# Changing a minibinder against thymidylate synthase

The target is thymidylate synthase from Aurantiacibacter, possibly a single domain of it.

Target sequence: MTSVNIETKSKITKTDDCVETVVDEELVLMNIVSGVFYSLKDTGRRAWELLEGEQTFGALVDAMCSEYDVAEQTCRTELAKLIGDLEERSLVQVG

Starting binder: SPEDLEAVASHVKSAKAIAEELVKQGRLSKAFKKRFNAGLEEILKMAEAGEYDEDIRAFLEAVKRNPSDTGIGVAPLTILAPKLYEDLKRELQ

The predicted pose of the binder on its target:
Amino acid sequence: MTSVNIETKSKITKTDDCVETVVDEELVLMNIVSGVFYSLKDTGRRAWELLEGEQTFGALVDAMCSEYDVAEQTCRTELAKLIGDLEERSLVQVG
Amino acid sequence: SPEDLEAVASHVKSAKAIAEELVKQGRLSKAFKKRFNAGLEEILKMAEAGEYDEDIRAFLEAVKRNPSDTGIGVAPLTILAPKLYEDLKRELQ
Repeated sequence: MTSVNIETKSKITKTDDCVETVVDEELVLMNIVSGVFYSLKDTGRRAWELLEGEQTFGALVDAMCSEYDVAEQTCRTELAKLIGDLEERSLVQVG
Repeated sequence: SPEDLEAVASHVKSAKAIAEELVKQGRLSKAFKKRFNAGLEEILKMAEAGEYDEDIRAFLEAVKRNPSDTGIGVAPLTILAPKLYEDLKRELQ
């Protein structure tokens, strides 16, 4: 567990160096600087789509819990893991 | 193997889709995209023929090392097609 927690008021911002498009219902992302491709599907894709403009972690959790019938703590845990993975790959910045 | 071919084919498909998006954004010329896609097709043809060169093998090893339950896959063009990636990076500057 490399990332312990993301605070509710932490701001999550997509990086400027990413290009995205949809292939076979998956969101394909390329970091132009690294040349590495990533794909997101299902809930991960939806979470990424909700990161428009400046978004706090708490707002993301609220939106995802509203769309999925999932307990808040489960939602927080899964989203913290996703955001940590995205940050490790330089796809988002956590402020 | 069928899994290995699918990994190459999937990455080629994704790379072509990214190139198309870059053309739509005005960041890549159609002429460059055509050459880029032709290079990707050559790699796919090699994999279809079972001709796995050093780059394809390194790519497949990288894919196997980094499966993800979160839905994030790692498909490094820098490994599968280093010359194509360098050409793309230069064109985007």

All structures and outcomes here are computed predictions, not laboratory measurements.

## Lys13Ala/Pro76Leu

Lys13, in the binder's first helix, lies against target Val23 and forms a salt bridge with target Asp24. Pro76, in the binder's strand, grazes target Gly35 and Val36. How does a variant with alanine and leucine here compare with the start?

It is predicted to bind far worse, with no reliable placement on the target. Losing proline's backbone constraint or lysine's contacts could be responsible. The start remains the running best.

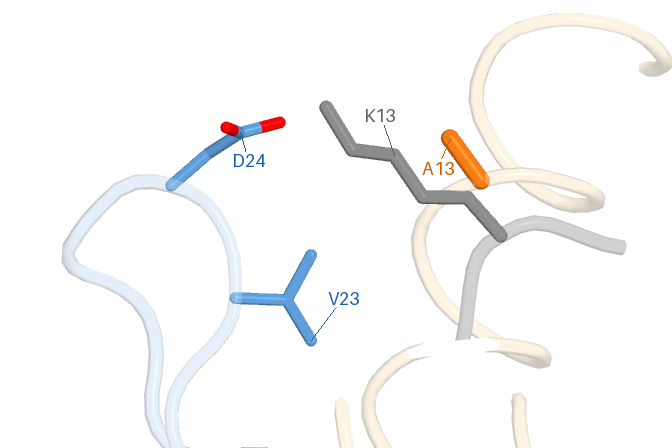
Lys13Ala near target Val23 and Asp24, overlaid on the earlier pose, with the old side chain gray, the new one orange and target residues blue. Dashes in these pictures mark polar contacts in a single prediction; the text goes by what most predictions agree on, which may be fewer bonds.

## Thr70Asp/Thr78Ala

Both threonines sit in binder loops. Thr70 has no consistent partner, while Thr78 rests on target Gly35. What follows from adding a charge to one and trimming the other?

Computed binding stays about level, and neither change is kept. Asp70 only brushes target Ser39 and Arg89. Ala78 loses its contact, but binder Tyr85 gains hydrogen bonds to the backbone of target Ser34 and Gly35, which may compensate.

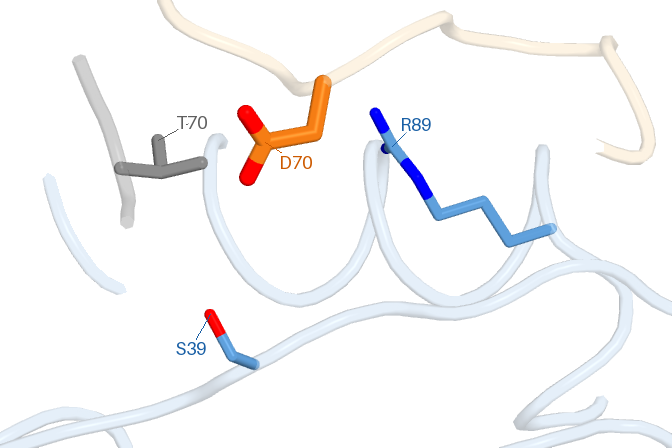
Thr70Asp near target Ser39 and Arg89, with the old binder overlaid on the new pose.

## Ile18Thr/Glu21Ala

In the first helix, Ile18 covers target Val19, Thr21, Val28, Met30 and Phe37, and Glu21 leans on target Val19 and Thr21. Do smaller side chains suit this patch?

The variant ranks worse and is dropped. Thr18 retains target Val19, Met30 and Phe37, Ala21 hardly reaches the surface, and binder Tyr85 leaves target Met30. Shrinking both neighbors at once probably covers this largely hydrophobic patch too thinly.

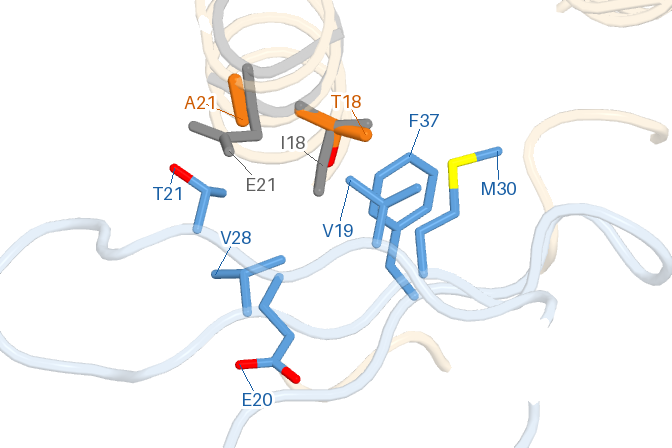
Ile18Thr/Glu21Ala with target Val19, Glu20, Thr21, Val28, Met30 and Phe37.

## Leu77Met/Leu88Arg

Binder Leu77, in a loop, contacts target Phe37, and Leu88, in the fourth helix, contacts target Met30. What do methionine and arginine do in their places?

They are expected to reduce affinity sharply and are discarded. No dependable pose emerges. A charge against nonpolar target Met30 is the likelier problem, though the two changes are not tested separately.

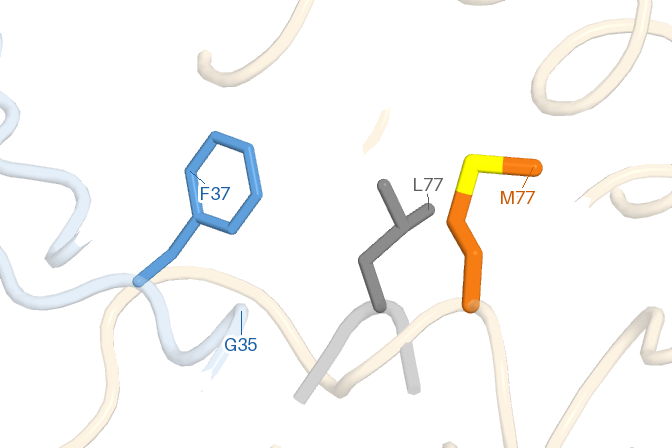
Leu77Met near target Gly35 and Phe37, overlaid on the earlier pose.

## Glu21Ser/Leu92Arg

Binder Glu21 lies on target Val19 and Thr21, while Leu92, near the end of the fourth helix, meets target Ile32. How do serine and arginine fare?

The pair is far inferior by the score, leaves the binding mode uncertain and is not kept. Arginine may be a poor partner for target Ile32, and serine may both lose packing and weaken the binder's helix.

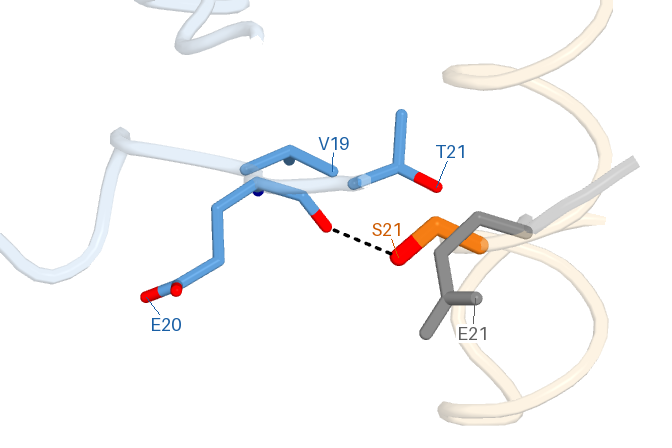
Glu21Ser beside target Val19, Glu20 and Thr21.

## Ser14Ala/Val74Phe

Ser14, in the first helix, touches target Val28. Val74, in the binder's strand, skims target Val36, Phe37 and Arg89. What happens when one loses its hydroxyl and the other becomes aromatic?

Computed binding goes up, making this variant the running best. Ala14 stays on target Val28, and Phe74 settles against target Val36. Alanine suits a helix and a nonpolar partner, while phenylalanine reaches farther than valine, so either could contribute.

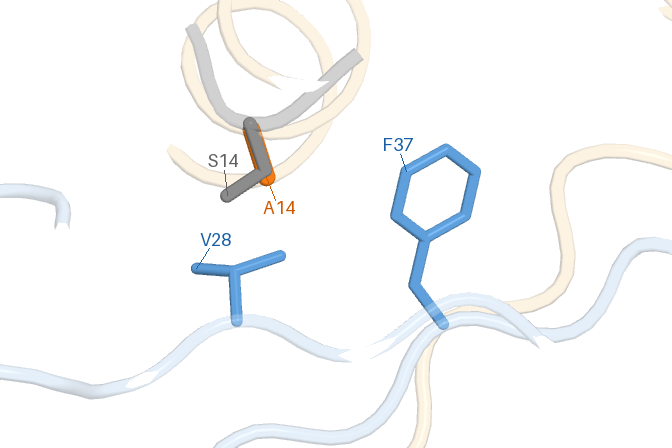
Ser14Ala with target Val28 and Phe37.

## Leu22Arg/Arg27Lys

Leu22, in the first helix, sits against target Val19. Binder Arg27, in a loop, makes glancing contact with target Val19 and Ile32. How does the running best respond to arginine and lysine here?

It ranks much worse, so both changes are rejected. Arg22 still reaches target Val19, but Lys27 has no stable partner. Farther away, binder Ile72 leaves target Leu40 and Leu82, and binder Gly73 loses its backbone hydrogen bond to target Ser39. A new salt bridge from binder Asp69 to target Lys81 apparently cannot offset those losses.

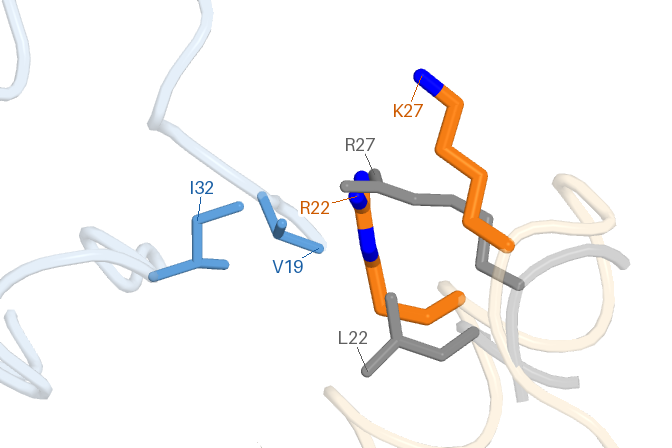
Leu22Arg/Arg27Lys near target Val19 and Ile32.

## Ile18Arg/Leu22Asp

Binder Ile18 contacts target Val19, Val28, Met30 and Phe37, with Leu22 sharing target Val19 a helical turn later. What is the effect of an oppositely charged pair?

Predicted affinity falls steeply, no trustworthy pose is found, and the pair is set aside. Even if the new residues attract each other, burying them against hydrocarbon would probably cost too much lost hydration.

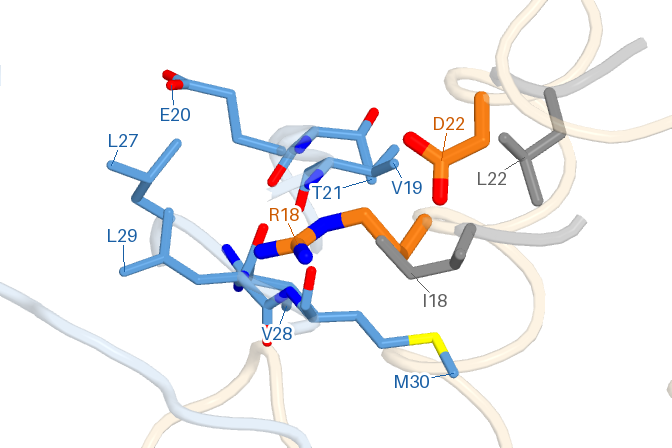
Ile18Arg/Leu22Asp near target Val19, Thr21, Val28 and Met30, overlaid on the earlier pose.

## Lys13His/Thr70Ile

Binder Lys13 still engages target Val23 and Asp24. In the running best, binder Thr70 lies against target Lys81 and Asp85 and hydrogen-bonds to the latter. What do histidine and isoleucine bring?

The variant is predicted to bind worse and is not adopted. His13 only grazes target Val23, without a salt bridge. Ile70 finds target Leu82 but has no hydroxyl for target Asp85, and binder Thr78 leaves target Gly35. The added nonpolar contact seems not to repay these losses.

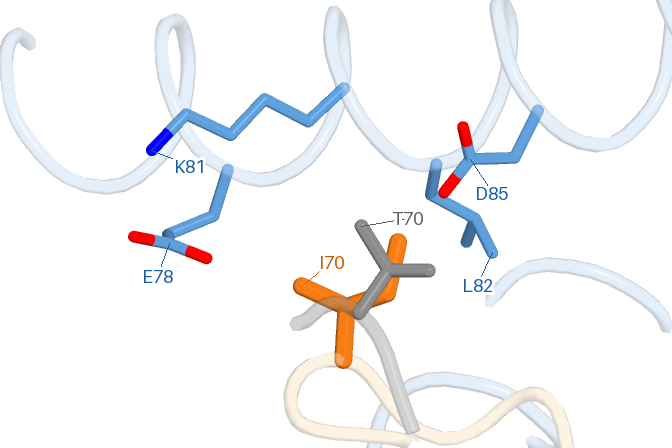
Thr70Ile with target Glu78, Lys81, Leu82 and Asp85.

## Tyr85Phe/Lys89Phe

In the fourth helix, Tyr85 contacts target Met30 and Gly35 and hydrogen-bonds to the backbone of target Val33. Binder Lys89 has no regular partner. How does phenylalanine at both positions compare?

Computed binding goes down, and the running best stands. Phe89 reaches target Ser34 and Gly35, but Phe85 scarcely contacts target Met30, and binder Ile18, Thr70 and Ile72 each lose an interaction. The tyrosine hydroxyl may help hold the binder in position.

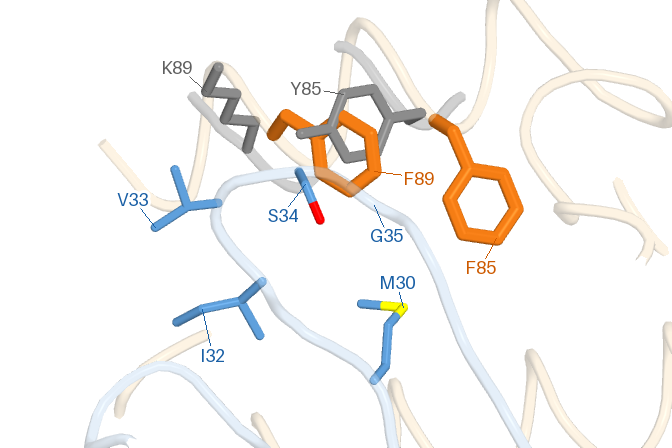
Tyr85Phe/Lys89Phe with target Met30, Ile32, Val33, Ser34 and Gly35.

## Lys13Arg/Ile18Thr

Binder Lys13 contacts target Val23 and Asp24, and Ile18 covers target Val19, Val28, Met30 and Phe37. What happens when threonine at 18 is paired with arginine at 13?

These changes are expected to enhance affinity and join the running best. Arg13 keeps the salt bridge but leaves target Val23, and Thr18 gives up target Val28. Elsewhere, binder Ser68 gains a hydrogen bond to target Asp85 and binder Ile72 reaches target Arg89, although binder Tyr85 leaves target Met30.

The local contacts do not explain the gain, which may reflect a shift in the whole binder. Ile18Thr appeared earlier in a variant that ranked worse, so its companions seem to matter.

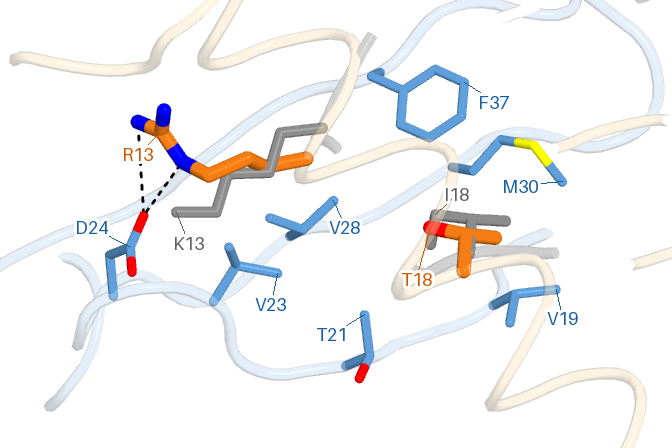
Lys13Arg/Ile18Thr with target Val19, Val23, Asp24, Val28, Met30 and Phe37.

## Arg13Gln/Ala15Trp

In the first helix, Arg13 forms a salt bridge with target Asp24, and Ala15 touches target Phe37. How do a neutral amide and a large ring perform?

This variant is predicted to bind much worse and goes no further. Gln13 contacts target Val23 and hydrogen-bonds to target Asp24, while Trp15 reaches target Met30 and Phe37. These contacts do not account for so large a drop, though tryptophan may crowd a space sized for alanine.

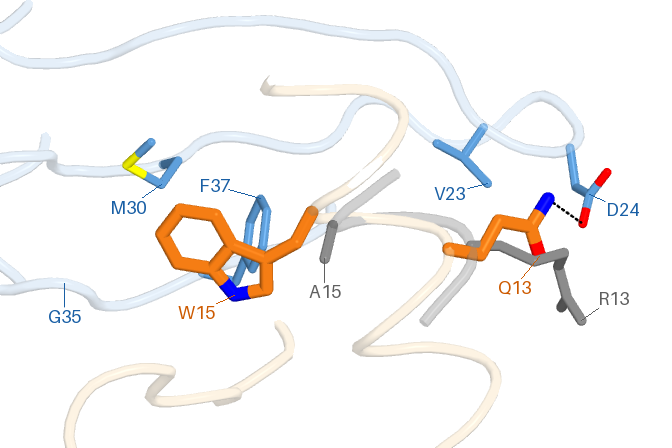
Arg13Gln/Ala15Trp with target Val23, Asp24, Met30, Gly35 and Phe37.

## His11Leu/Arg13Lys

His11, in the first helix, rests on target Phe37, and binder Arg13 pairs with target Asp24. What comes of placing leucine at 11 and returning lysine to 13?

The result is superior by the score and becomes the running best. Leu11 stays on target Phe37, plausibly a better match for that nonpolar ring. Lys13 keeps the salt bridge and recovers target Val23. Binder Thr78 gains a backbone hydrogen bond with target Gly35, while binder Glu21 leaves target Val19. Neither change can take the credit alone.

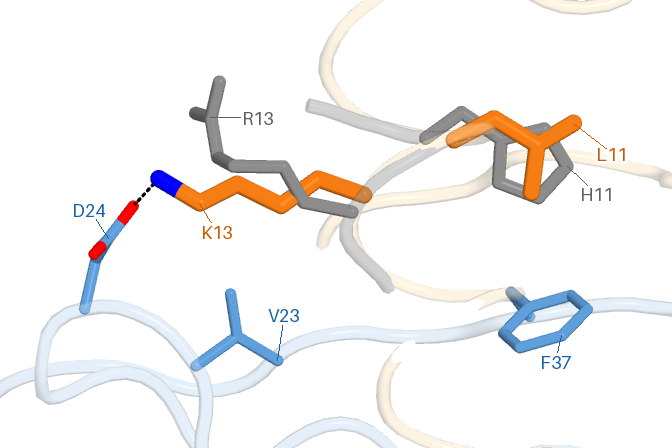
His11Leu/Arg13Lys with target Val23, Asp24 and Phe37.

## Ile72Val/Phe74Ile

Binder Ile72, in a loop, nestles among target Tyr38, Leu40, Leu82, Asp85, Leu86 and Arg89. Phe74, in the adjoining strand, lies on target Val36 and Tyr38. What do smaller hydrophobic residues do here?

Computed binding drops heavily, and both are rejected. Val72 touches only target Ser39, and Ile74 moves to target Arg89. Hydrogen bonds from binder Ser68 and Thr78 also disappear. The segment appears to slip out of its pocket, suggesting that size and shape matter alongside hydrophobicity.

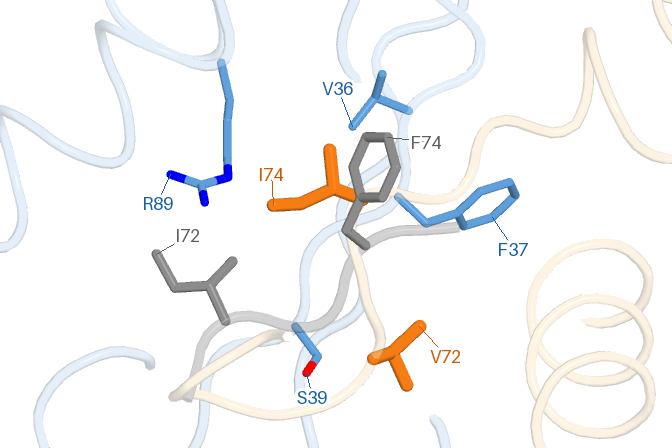
Ile72Val/Phe74Ile near target Val36, Phe37, Ser39 and Arg89, with the old binder overlaid on the new pose.

## Phe74Glu/Tyr85Leu

Binder Phe74 contacts target Val36 and Tyr38. Binder Tyr85 touches target Gly35 and hydrogen-bonds to the backbone of target Ile32 and Val33. How do glutamate and leucine compare with these rings?

They rank worse and are not retained. Glu74 keeps the same partners and adds a salt bridge to target Arg89, which binder Ile72 no longer touches. Leu85 keeps target Gly35 but loses the hydrogen bonds, and binder Thr78 loses its backbone bond too. Binder Lys89 now bonds to target Val33's backbone, but the gains seem insufficient.

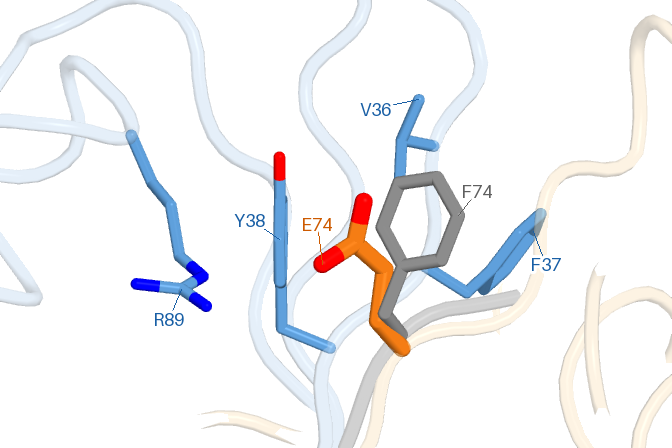
Phe74Glu with target Val36, Phe37, Tyr38 and Arg89.

## Leu11Tyr/Leu92Pro

Leu11, in the first helix, meets target Phe37, and Leu92, in the fourth, meets target Ile32. What is the outcome with tyrosine and proline?

A large loss of affinity is predicted, with no convincing pose, so the running best is unchanged. Proline could distort the helix end, and tyrosine could be too bulky beside target Phe37.

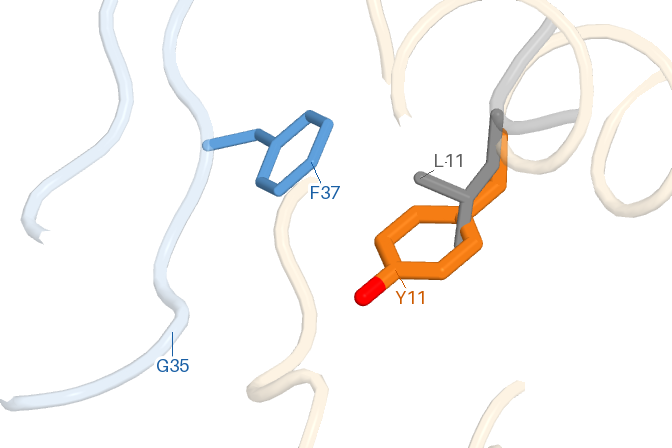
Leu11Tyr near target Gly35 and Phe37.

## Lys13Asn/Glu21Thr

In the first helix, Lys13 engages target Val23 and Asp24, while Glu21 touches target Thr21. How do shorter, uncharged residues compare?

The variant ranks about the same and is not carried forward. Asn13 has no lasting contact, and the binder's new Thr21 hydrogen-bonds to the target's Thr21. Either that bond compensates or the salt bridge contributes little.

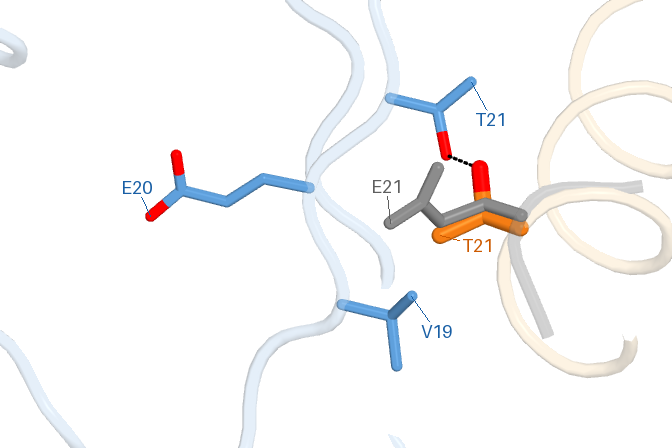
Glu21Thr with target Val19, Glu20 and Thr21.

## What this target wants from a binder

The overall best carries His11Leu/Ser14Ala/Ile18Thr/Val74Phe, with lysine restored at 13. It is predicted to bind far better than the start, through a confidently modelled interface.

Final binder: SPEDLEAVASLVKAAKATAEELVKQGRLSKAFKKRFNAGLEEILKMAEAGEYDEDIRAFLEAVKRNPSDTGIGFAPLTILAPKLYEDLKRELQ

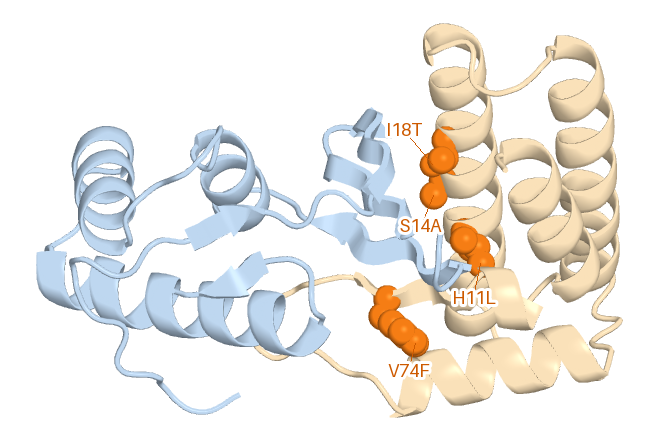
The final complex, with the target pale blue, the binder pale orange and side chains that differ from the start as orange spheres.

Because the changes come in pairs, individual preferences are inferences. The predictions favor compact, uncharged coverage of target Val19, Val28, Met30 and Phe37, supplied by binder Leu11, Ala14, Ala15, Thr18, Leu22 and Leu77. They also favor leucines at binder positions 88 and 92, against target Met30 and Ile32.

Between the target's strand and helix, the favored arrangement has binder Ile72 filling the pocket around target Leu40, Leu82 and Leu86, with binder Phe74 alongside on target Val36 and Tyr38. Binder Gly73, Ala75, Leu77 and Thr78 make backbone hydrogen bonds along target Ser39, Phe37 and Gly35. Hydroxyls suit the edges: binder Ser68 and Thr70 bond to target Asp85, and binder Tyr85 to the backbone of target Ile32 and Val33. Lysine at binder position 13 complements target Asp24 but appears replaceable.

The predictions argue against charges at binder positions 18, 22, 88 and 92, large rings at 11 and 15, proline at 92, shrinking 72 and 74 together, and removing the hydroxyl at 85.